The target is a T9SS type A sorting domain-containing protein from Hymenobacter saemangeumensis, and the sequence used here may be just one domain of it. Its binding site brings the start of the chain together with a strand and loop near the far end.

Target sequence: AQQARALAGRLQLYPNPATGADVTVALAGLQPQPPIAGQLLDGVGRVVQQLTLRVQGGEARSLLPLQGLPAGVYTLRLLPAEGPVTKRLVRQ

The binder is a nanobody, numbered sequentially along its chain rather than by an antibody scheme.

Starting design: EVQLQASGGGLVQAGGSLRLSCAASRSIFDAEFMGWYRQAPGKQRELVASIFRGDNTVYPDSVKGRFAISRDNAENTVYLQMNSLKPEDTAVYYCNTGYEGEEIFWGQGTQVTVSS

Backbone model:
Amino acid sequence: AQQARALAGRLQLYPNPATGADVTVALAGLQPQPPIAGQLLDGVGRVVQQLTLRVQGGEARSLLPLQGLPAGVYTLRLLPAEGPVTKRLVRQ
Amino acid sequence: EVQLQASGGGLVQAGGSLRLSCAASRSIFDAEFMGWYRQAPGKQRELVASIFRGDNTVYPDSVKGRFAISRDNAENTVYLQMNSLKPEDTAVYYCNTGYEGEEIFWGQGTQVTVSS
Repeated sequence: AQQARALAGRLQLYPNPATGADVTVALAGLQPQPPIAGQLLDGVGRVVQQLTLRVQGGEARSLLPLQGLPAGVYTLRLLPAEGPVTKRLVRQ
Repeated sequence: EVQLQASGGGLVQAGGSLRLSCAASRSIFDAEFMGWYRQAPGKQRELVASIFRGDNTVYPDSVKGRFAISRDNAENTVYLQMNSLKPEDTAVYYCNTGYEGEEIFWGQGTQVTVSS
């Protein structure tokens, strides 16, 4: 019941705000599982990027390309077996 | 707090269809997501379908094209339509929901058994 909230605290995006071509996505505290699906949504809720993260050693890490995306607020949504986890990303 | 009651499971022949329902004790209008996960004996729980605010849906490749998630806000219910069922779809299916600032709530599950 508490796992998804604790997992949200273990989702990091850096740099945030993002000023470059990509950001690092890092999620910790995972049990072994198949690759995790993820989505980046824009301010109106449209999916603008998809990503897949492999889990190794209890964590998942990937680069999230931002090429071609305008400045704004985005939501990253990841779908591990522990349940959905999200974090805001600010692009400058 | 939210209680979720999943139903609609059962025994079905391969190639058949089932529709699962998940009734929530609280309005789902404001939910960030509703979803279905499944767990077969001896295997880890896996995503089957999620529907998010704004009706964006996500499916793994193993069920894409065969399963469809939908919701009915007036009935506080989320559905999973399962078509072209295969023996490997046999599992206990669990629904979940999450609200902003709150923990994820899980239902008890409903058994789906697909015979060849």

Initially, the binder's Phe33 (CDR1) rests on target Pro84. In CDR2, Phe52 covers target Arg77, Leu79 and Pro84, while Asn56 hydrogen-bonds to Arg77. CDR3 reaches target Ala1, Ala4, Arg5 and Gly83. Each round alters the working design, the best binder so far, and is judged against it. Structures and outcomes alike are computed, so no assay stands behind any verdict.

Round 1 introduces p.Gly101Ser/p.Glu102Asp in CDR3, and predicted affinity increases. Ser101 loses glycine's backbone hydrogen bond to target Arg5, but Asp102 settles against that arginine, which the longer glutamate only grazed. The binder's Glu103 leaves target Ala1, and framework Arg45 gains a hydrogen bond to the backbone of target Ala81. An acid nearer the arginine may help, though neither substitution is tested alone. Both enter the working design.

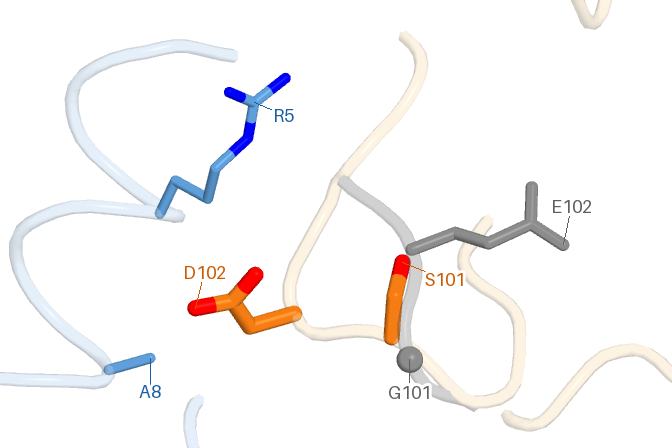
Close-up of p.Gly101Ser/p.Glu102Asp by target Arg5 and Ala8 (blue), with old side chains in gray, new ones in orange, and the old binder laid onto the new pose. Each close-up shows one of several predicted models, with close polar atoms joined by dashes; the text follows the consensus of the predictions, so the two can differ.

Round 2 gives the p.Asn56Ser/p.Glu103Pro variant, a drop that is predicted to bind far worse. Asn56 in CDR2 had only brushed target Val47 and Arg77, and Glu103 in CDR3 target Arg5. The variant cannot be placed reliably, which such light contacts do not explain. Proline may restrict the shape of CDR3.

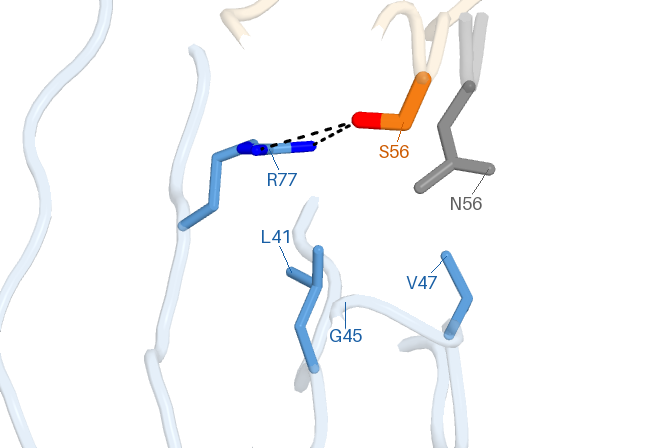
The p.Asn56Ser site beside target Gly45, Val47 and Arg77.

Owing to p.Phe33Gln/p.Phe52Gln/p.Asp102Gly in round 3, the modelled complex weakens. Polar amides replace the rings that covered target Arg77, Leu79 and Pro84, and glycine removes the side chain beside target Arg5. The binding position becomes uncertain, so the cost cannot be divided among them.

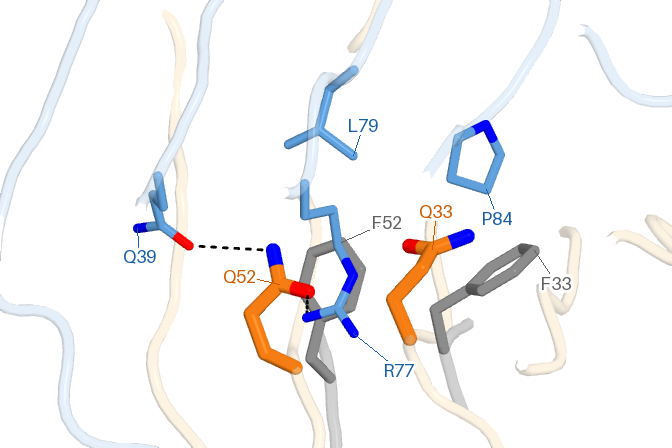
Positions of p.Phe33Gln/p.Phe52Gln near target Arg77, Leu79 and Pro84.

Round 4 tries p.Ser50Gly/p.Asn56Leu in CDR2, and the binder is expected to stick much less tightly. Ser50 had skimmed target Leu79, while Asn56 lay lightly against target Val47 and Arg77. Both lose side-chain hydrogen-bonding groups, but with no dependable structure for the variant, the cause stays open.

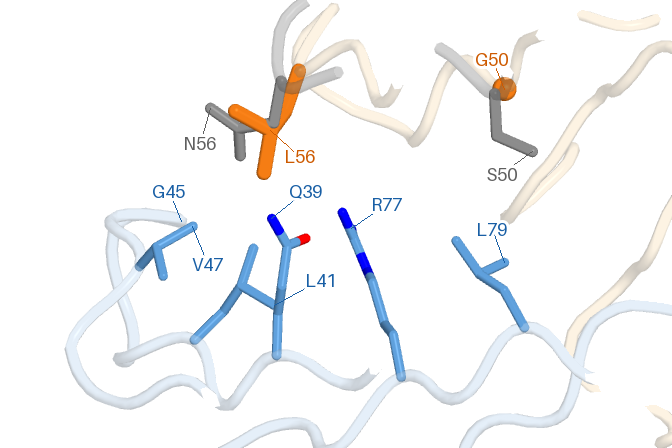
View of p.Ser50Gly/p.Asn56Leu with target Val47, Arg77 and Leu79.

Following p.Phe33Leu/p.Phe52Leu in round 5, computed affinity decreases sharply. Leucine keeps the hydrophobic character of the rings that lay over target Arg77, Leu79 and Pro84, yet no trustworthy arrangement emerges. Hydrophobicity alone is apparently not enough for this pair of positions.

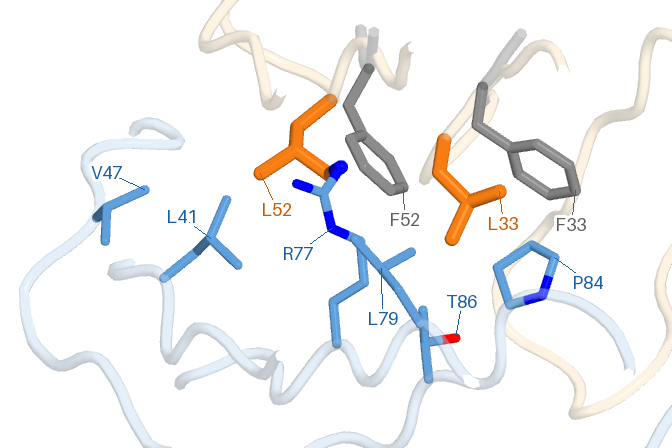
Close-up of p.Phe33Leu/p.Phe52Leu by target Arg77, Leu79 and Pro84.

The p.Phe52Asp variant of round 6 is a keeper, predicted to bind far better. The binder gives up the ring's contact with target Arg77, Leu79 and Pro84 for a salt bridge to Arg77, and its Glu32 in CDR1 pairs with the same arginine. Meanwhile, binder Ser50 closes onto target Leu79 and binder Ile104 onto target Pro84. The likely lesson is that a positive side chain can be better served by an opposite charge than by a covering ring, especially when neighbours take over the packing. Asp52 joins the working design.

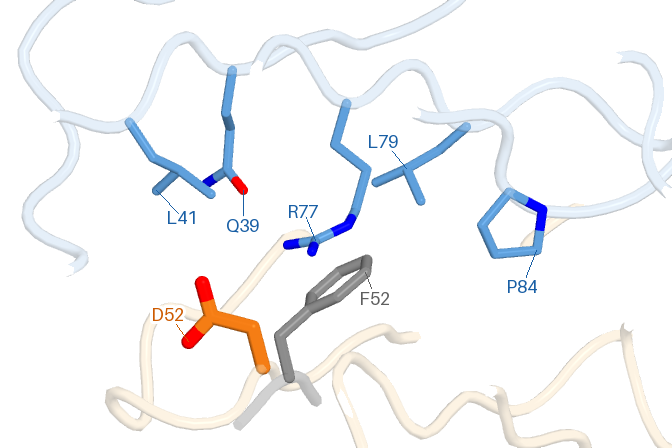
The p.Phe52Asp site facing target Arg77, Leu79 and Pro84.

With p.Glu32Asp/p.Phe105Leu in round 7, the modelled complex weakens greatly. Asp32 keeps the charge but is one carbon shorter, and its salt bridge to target Arg77 dwindles to a passing contact. In CDR3, Leu105 lies against target Gln3 as phenylalanine did. The visible loss is at position 32, though either substitution could contribute.

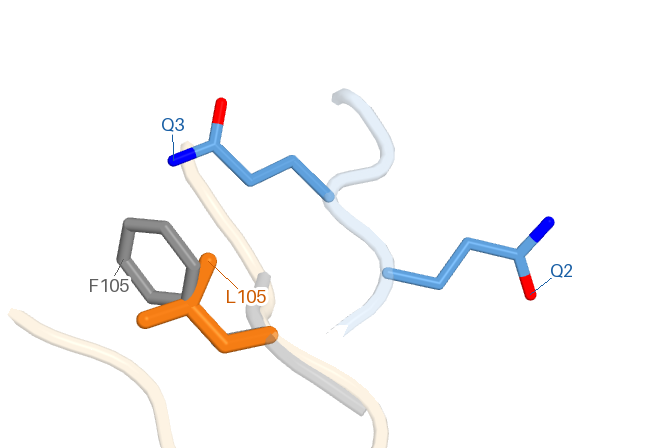
View of p.Phe105Leu beside target Gln2 and Gln3.

Put simply, round 8's p.Phe33Met/p.Glu103Met/p.Ile104Leu makes the binder stick less tightly in the prediction. Met33 keeps target Pro84 and joins binder Asp52 against target Arg77, while binder Glu32 loses its salt bridge. Met103 cannot maintain glutamate's hydrogen bond to target Gln3. Leu104 preserves isoleucine's backbone bond to target Ala4 and its packing with Ala6, Gly83 and Pro84. The lost polar contacts are plausible costs.

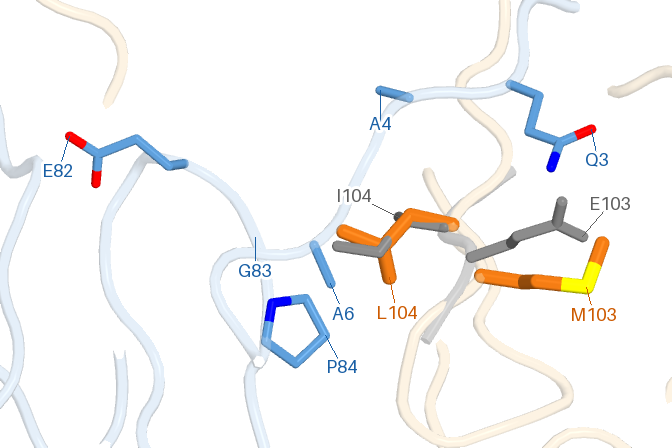
Positions of p.Glu103Met/p.Ile104Leu among target Gln3, Ala4, Gly83 and Pro84.

Round 9 tests p.Ile104Leu alone, and predicted affinity decreases. Leucine still meets target Gly83 and Pro84, but here it loses target Ala6 and the backbone bond to Ala4. Hydrogen bonds from binder Asp102, Glu103 and Trp106 to target Ala6, Gln3 and Gln2, respectively, also vanish. Isoleucine branches next to the backbone and favors an extended chain, which may help CDR3 lie along the target's first strand. Leucine kept the Ala4 bond in round 8, however, so that loss is not inevitable.

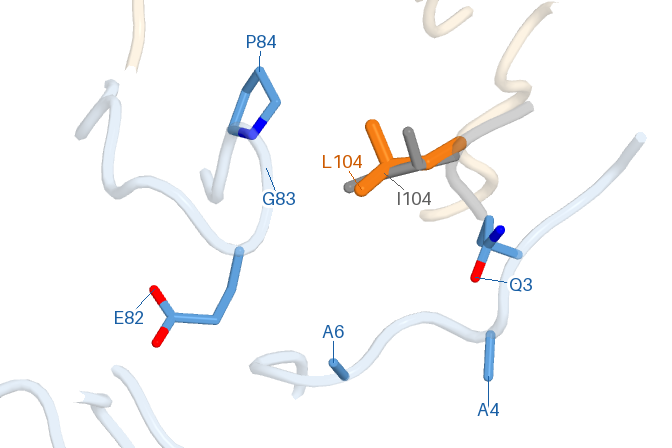
Close-up of p.Ile104Leu by target Ala4, Ala6, Gly83 and Pro84.

The round 10 variant, p.Ile104Ala/p.Phe105His, is discarded, with much poorer binding expected. Alanine removes most of the side chain that spanned target Ala6, Gly83 and Pro84, and histidine offers a more polar ring where phenylalanine met target Gln3. Lost packing is a reasonable guess, but the modelled placement is too uncertain to confirm it.

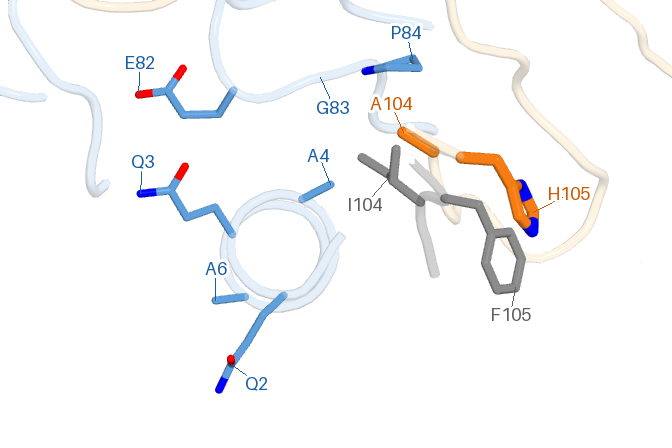
View of p.Ile104Ala/p.Phe105His with target Gln3, Ala4, Ala6 and Pro84.

Owing to p.Phe33Leu/p.Asn56Leu in round 11, the computed complex becomes far weaker. In the working design, Asn56 now hydrogen-bonds to the backbone of target Gly45 and rests on target Val47, and leucine keeps only the latter. Leu33 retains target Pro84 and, along with binder Asp52, presses against Arg77. The binder's Glu32 bridge disappears, as do its Ser50 contact with target Leu79 and its Val58 contact with target Gln39. CDR2 seems to sit less snugly, perhaps for want of the amide.

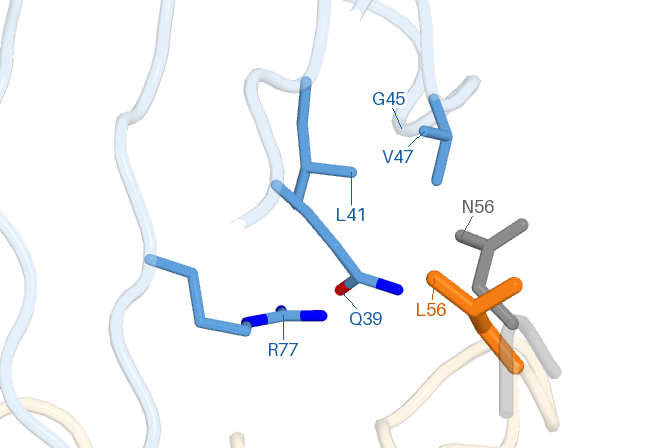
The p.Asn56Leu site near target Gln39, Gly45 and Val47.

In round 12, p.Glu32Asp by itself makes the binder stick less tightly, by prediction. The salt bridge to target Arg77 goes, and no lasting contact replaces it, suggesting that the acid needs glutamate's reach. The loss is smaller than in round 7, so p.Phe105Leu probably added to the cost in that combination.

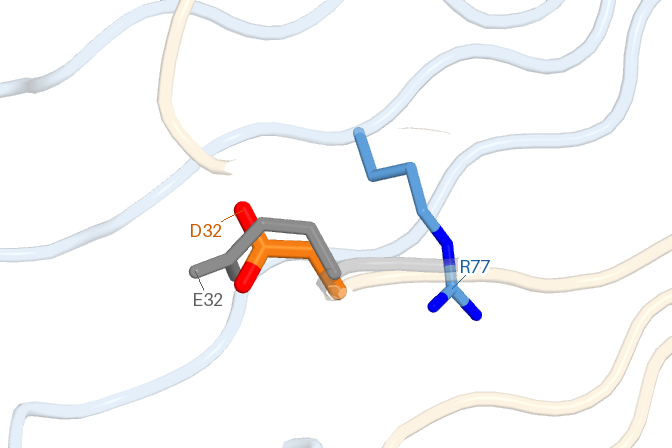
Close-up of p.Glu32Asp and target Arg77.

Following p.Phe33Thr/p.Ser50Asn in round 13, predicted affinity is roughly maintained. Thr33 still meets target Pro84, and Asn50 target Leu79. Binder Tyr37 and Asn96 gain contact with Pro84, and Tyr37 hydrogen-bonds to the backbone of target Pro80, while binder Ile104 leaves target Gly83. Neighbours may compensate for the missing ring, which evidently is not essential. The working design is unchanged.

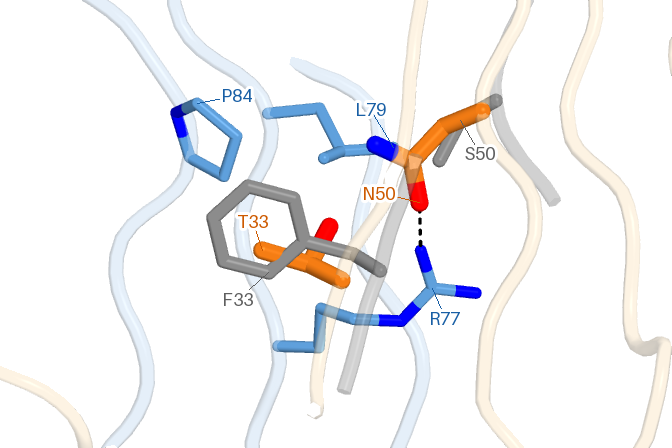
Positions of p.Phe33Thr/p.Ser50Asn beside target Arg77, Leu79 and Pro84.

Round 14's p.Asp52Glu/p.Glu103Arg/p.Phe105Tyr variant is a drop, computed to bind far worse. It lengthens the acid paired with target Arg77, reverses the charge of the residue bonded to target Gln3, and adds a hydroxyl to the ring beside Gln3. Arg103 might be repelled by target Arg5, but no convincing complex is found and no culprit is isolated.

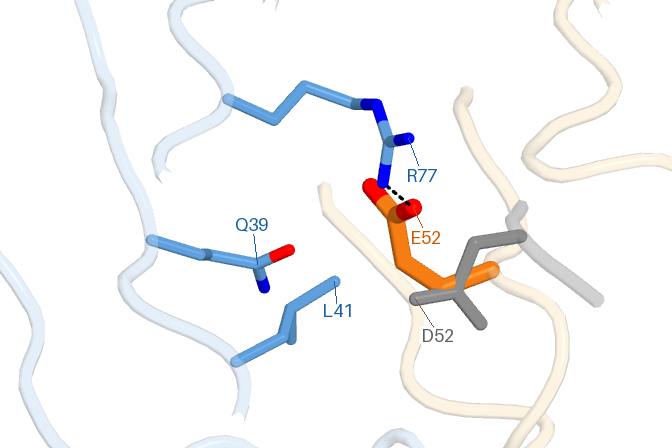
View of p.Asp52Glu with target Gln39, Leu41 and Arg77.

With p.Phe33Tyr/p.Asn56Asp in round 15, the predicted complex weakens severely. Tyrosine adds a hydroxyl to the ring that met target Pro84. Aspartate lacks asparagine's side-chain hydrogen-bond donor, which may be what the backbone of target Gly45 needs. This remains an inference, since the variant's position on the target is unresolved.

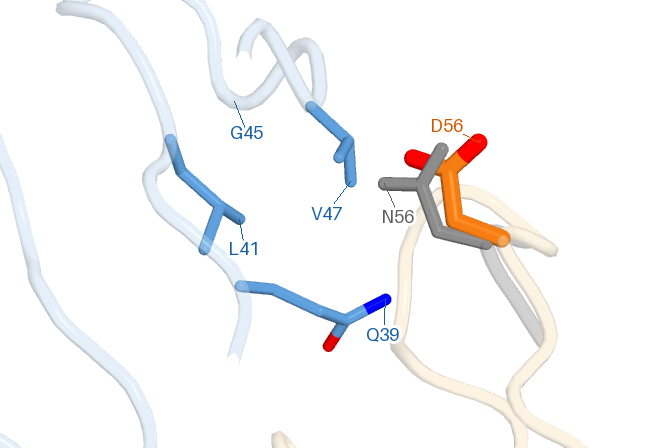
The p.Asn56Asp site by target Gly45 and Val47.

Round 16 applies p.Val58Ile/p.Ile104Val, and the binder is expected to stick less tightly. Ile58 in CDR2 keeps valine's contacts with target Gln39 and Leu79. Val104 touches target Ala4 and Pro84 but loses Ala6, Gly83 and the Ala4 backbone bond, and binder Asp102 loses its backbone bond to Ala6. New contacts from binder Phe33 to target Arg77, and from binder Tyr37 to target Pro80 and Pro84, do not make up the difference. Valine shares isoleucine's branching, so size probably matters too.

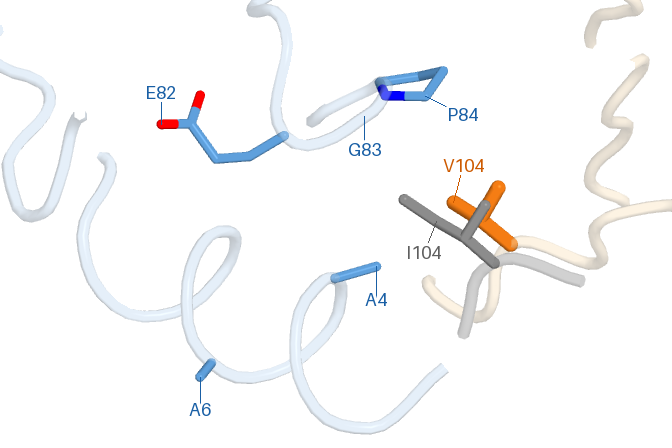
Close-up of p.Ile104Val among target Ala4, Ala6, Gly83 and Pro84.

Following p.Phe33Ile/p.Ser50Thr/p.Phe105Leu in round 17, predicted affinity increases. Ile33 keeps target Pro84 and adds Arg77, against which binder Asp52 now also nestles. Thr50 stays on target Leu79, Leu105 stays on target Gln3, and binder Ser101 gains a backbone hydrogen bond to target Arg5. The binder loses Glu32's salt bridge, Leu47's contact with target Leu79, and Asp102's backbone bond to target Ala6. Compact, branched side chains may fit this surface well, but the contacts alone do not explain the gain, since methionine and leucine at 33 also reached Arg77 in weaker variants. All three substitutions are carried forward and share the credit.

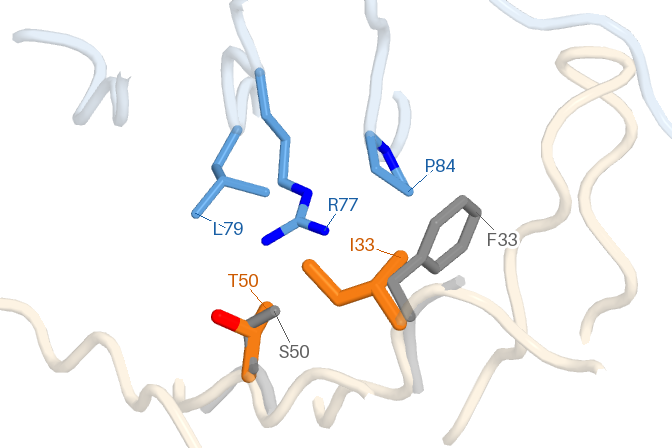
View of p.Phe33Ile/p.Ser50Thr with target Arg77, Leu79 and Pro84.

The p.Asp52Ser/p.Thr57Asp/p.Leu105Ile variant of round 18 is set aside, predicted to bind much worse. Serine cannot form a salt bridge with target Arg77, Asp57 puts charge where threonine skirted target Gln39, and Ile105 reshapes the side chain beside target Gln3. No reliable structure results. Given round 6, losing Asp52 is the leading suspect.

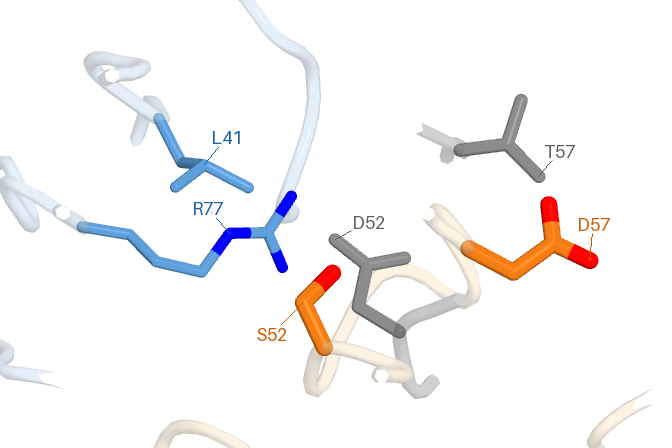
Positions of p.Asp52Ser/p.Thr57Asp near target Leu41 and Arg77.

Owing to p.Asp102Thr in round 19, the modelled complex weakens. Threonine touches target Ala8 just as aspartate did, and binder Ile104 regains target Ala6, but binder Ser101 loses its backbone bond to target Arg5. Aspartate may help hold the loop near that positive residue. It stays in the working design.

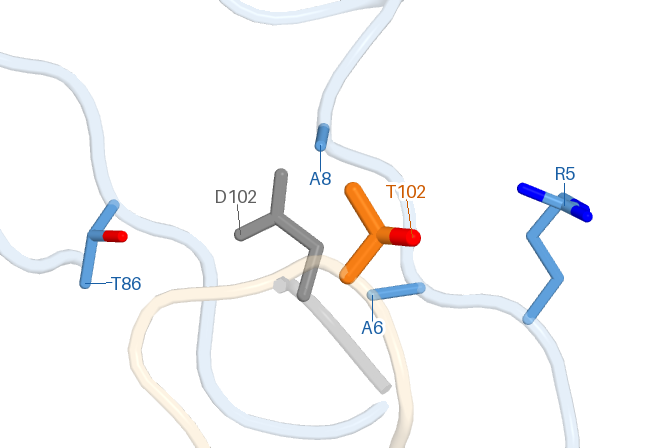
Close-up of p.Asp102Thr by target Arg5, Ala6 and Ala8.

The best design overall comes from round 17 and carries p.Phe33Ile/p.Ser50Thr/p.Phe52Asp/p.Gly101Ser/p.Glu102Asp/p.Phe105Leu. It is predicted to bind far better than the start, with a confidently modelled interface.

Final design: EVQLQASGGGLVQAGGSLRLSCAASRSIFDAEIMGWYRQAPGKQRELVATIDRGDNTVYPDSVKGRFAISRDNAENTVYLQMNSLKPEDTAVYYCNTGYESDEILWGQGTQVTVSS

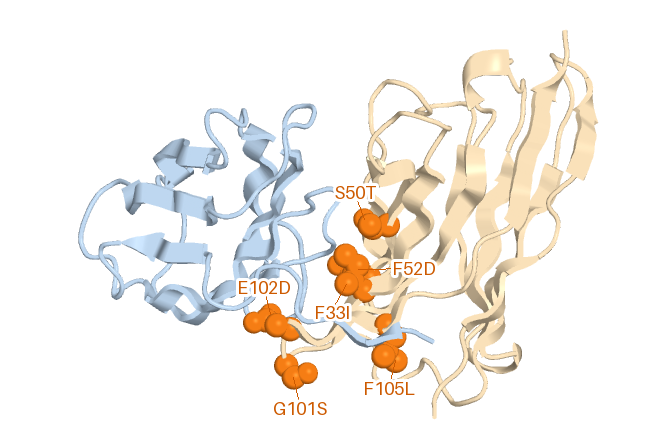
The whole final complex, with the target pale blue, the binder pale orange, and side chains that differ from the start as orange spheres.

For this target, the predictions favor a short acid at binder position 52, paired with target Arg77. Around it, Ile33, Thr50 and Val58 cover target Pro84, Leu79 and Gln39, while Asn56 offers an amide to the backbone of target Gly45. Framework Tyr37 and Arg45 hold the target loop at Ala81.

They also favor a CDR3 laid along the target's first strand, with backbone bonds from binder Ile104 to target Ala4 and from binder Trp106 to target Gln2. Position 104 does best with isoleucine, which also reaches target Gly83 and Pro84. The preferred neighbours are aspartate at 102, glutamate at 103 to hydrogen-bond with target Gln3, and a hydrophobic side chain at 105.

Single substitutions argue against phenylalanine at 52, leucine at 104, threonine at 102 and aspartate at 32, although the best design does without the Glu32 salt bridge. Replacing Asn56 or Glu103, or shrinking Ile104, also looks best avoided, but that evidence comes only from combined substitutions.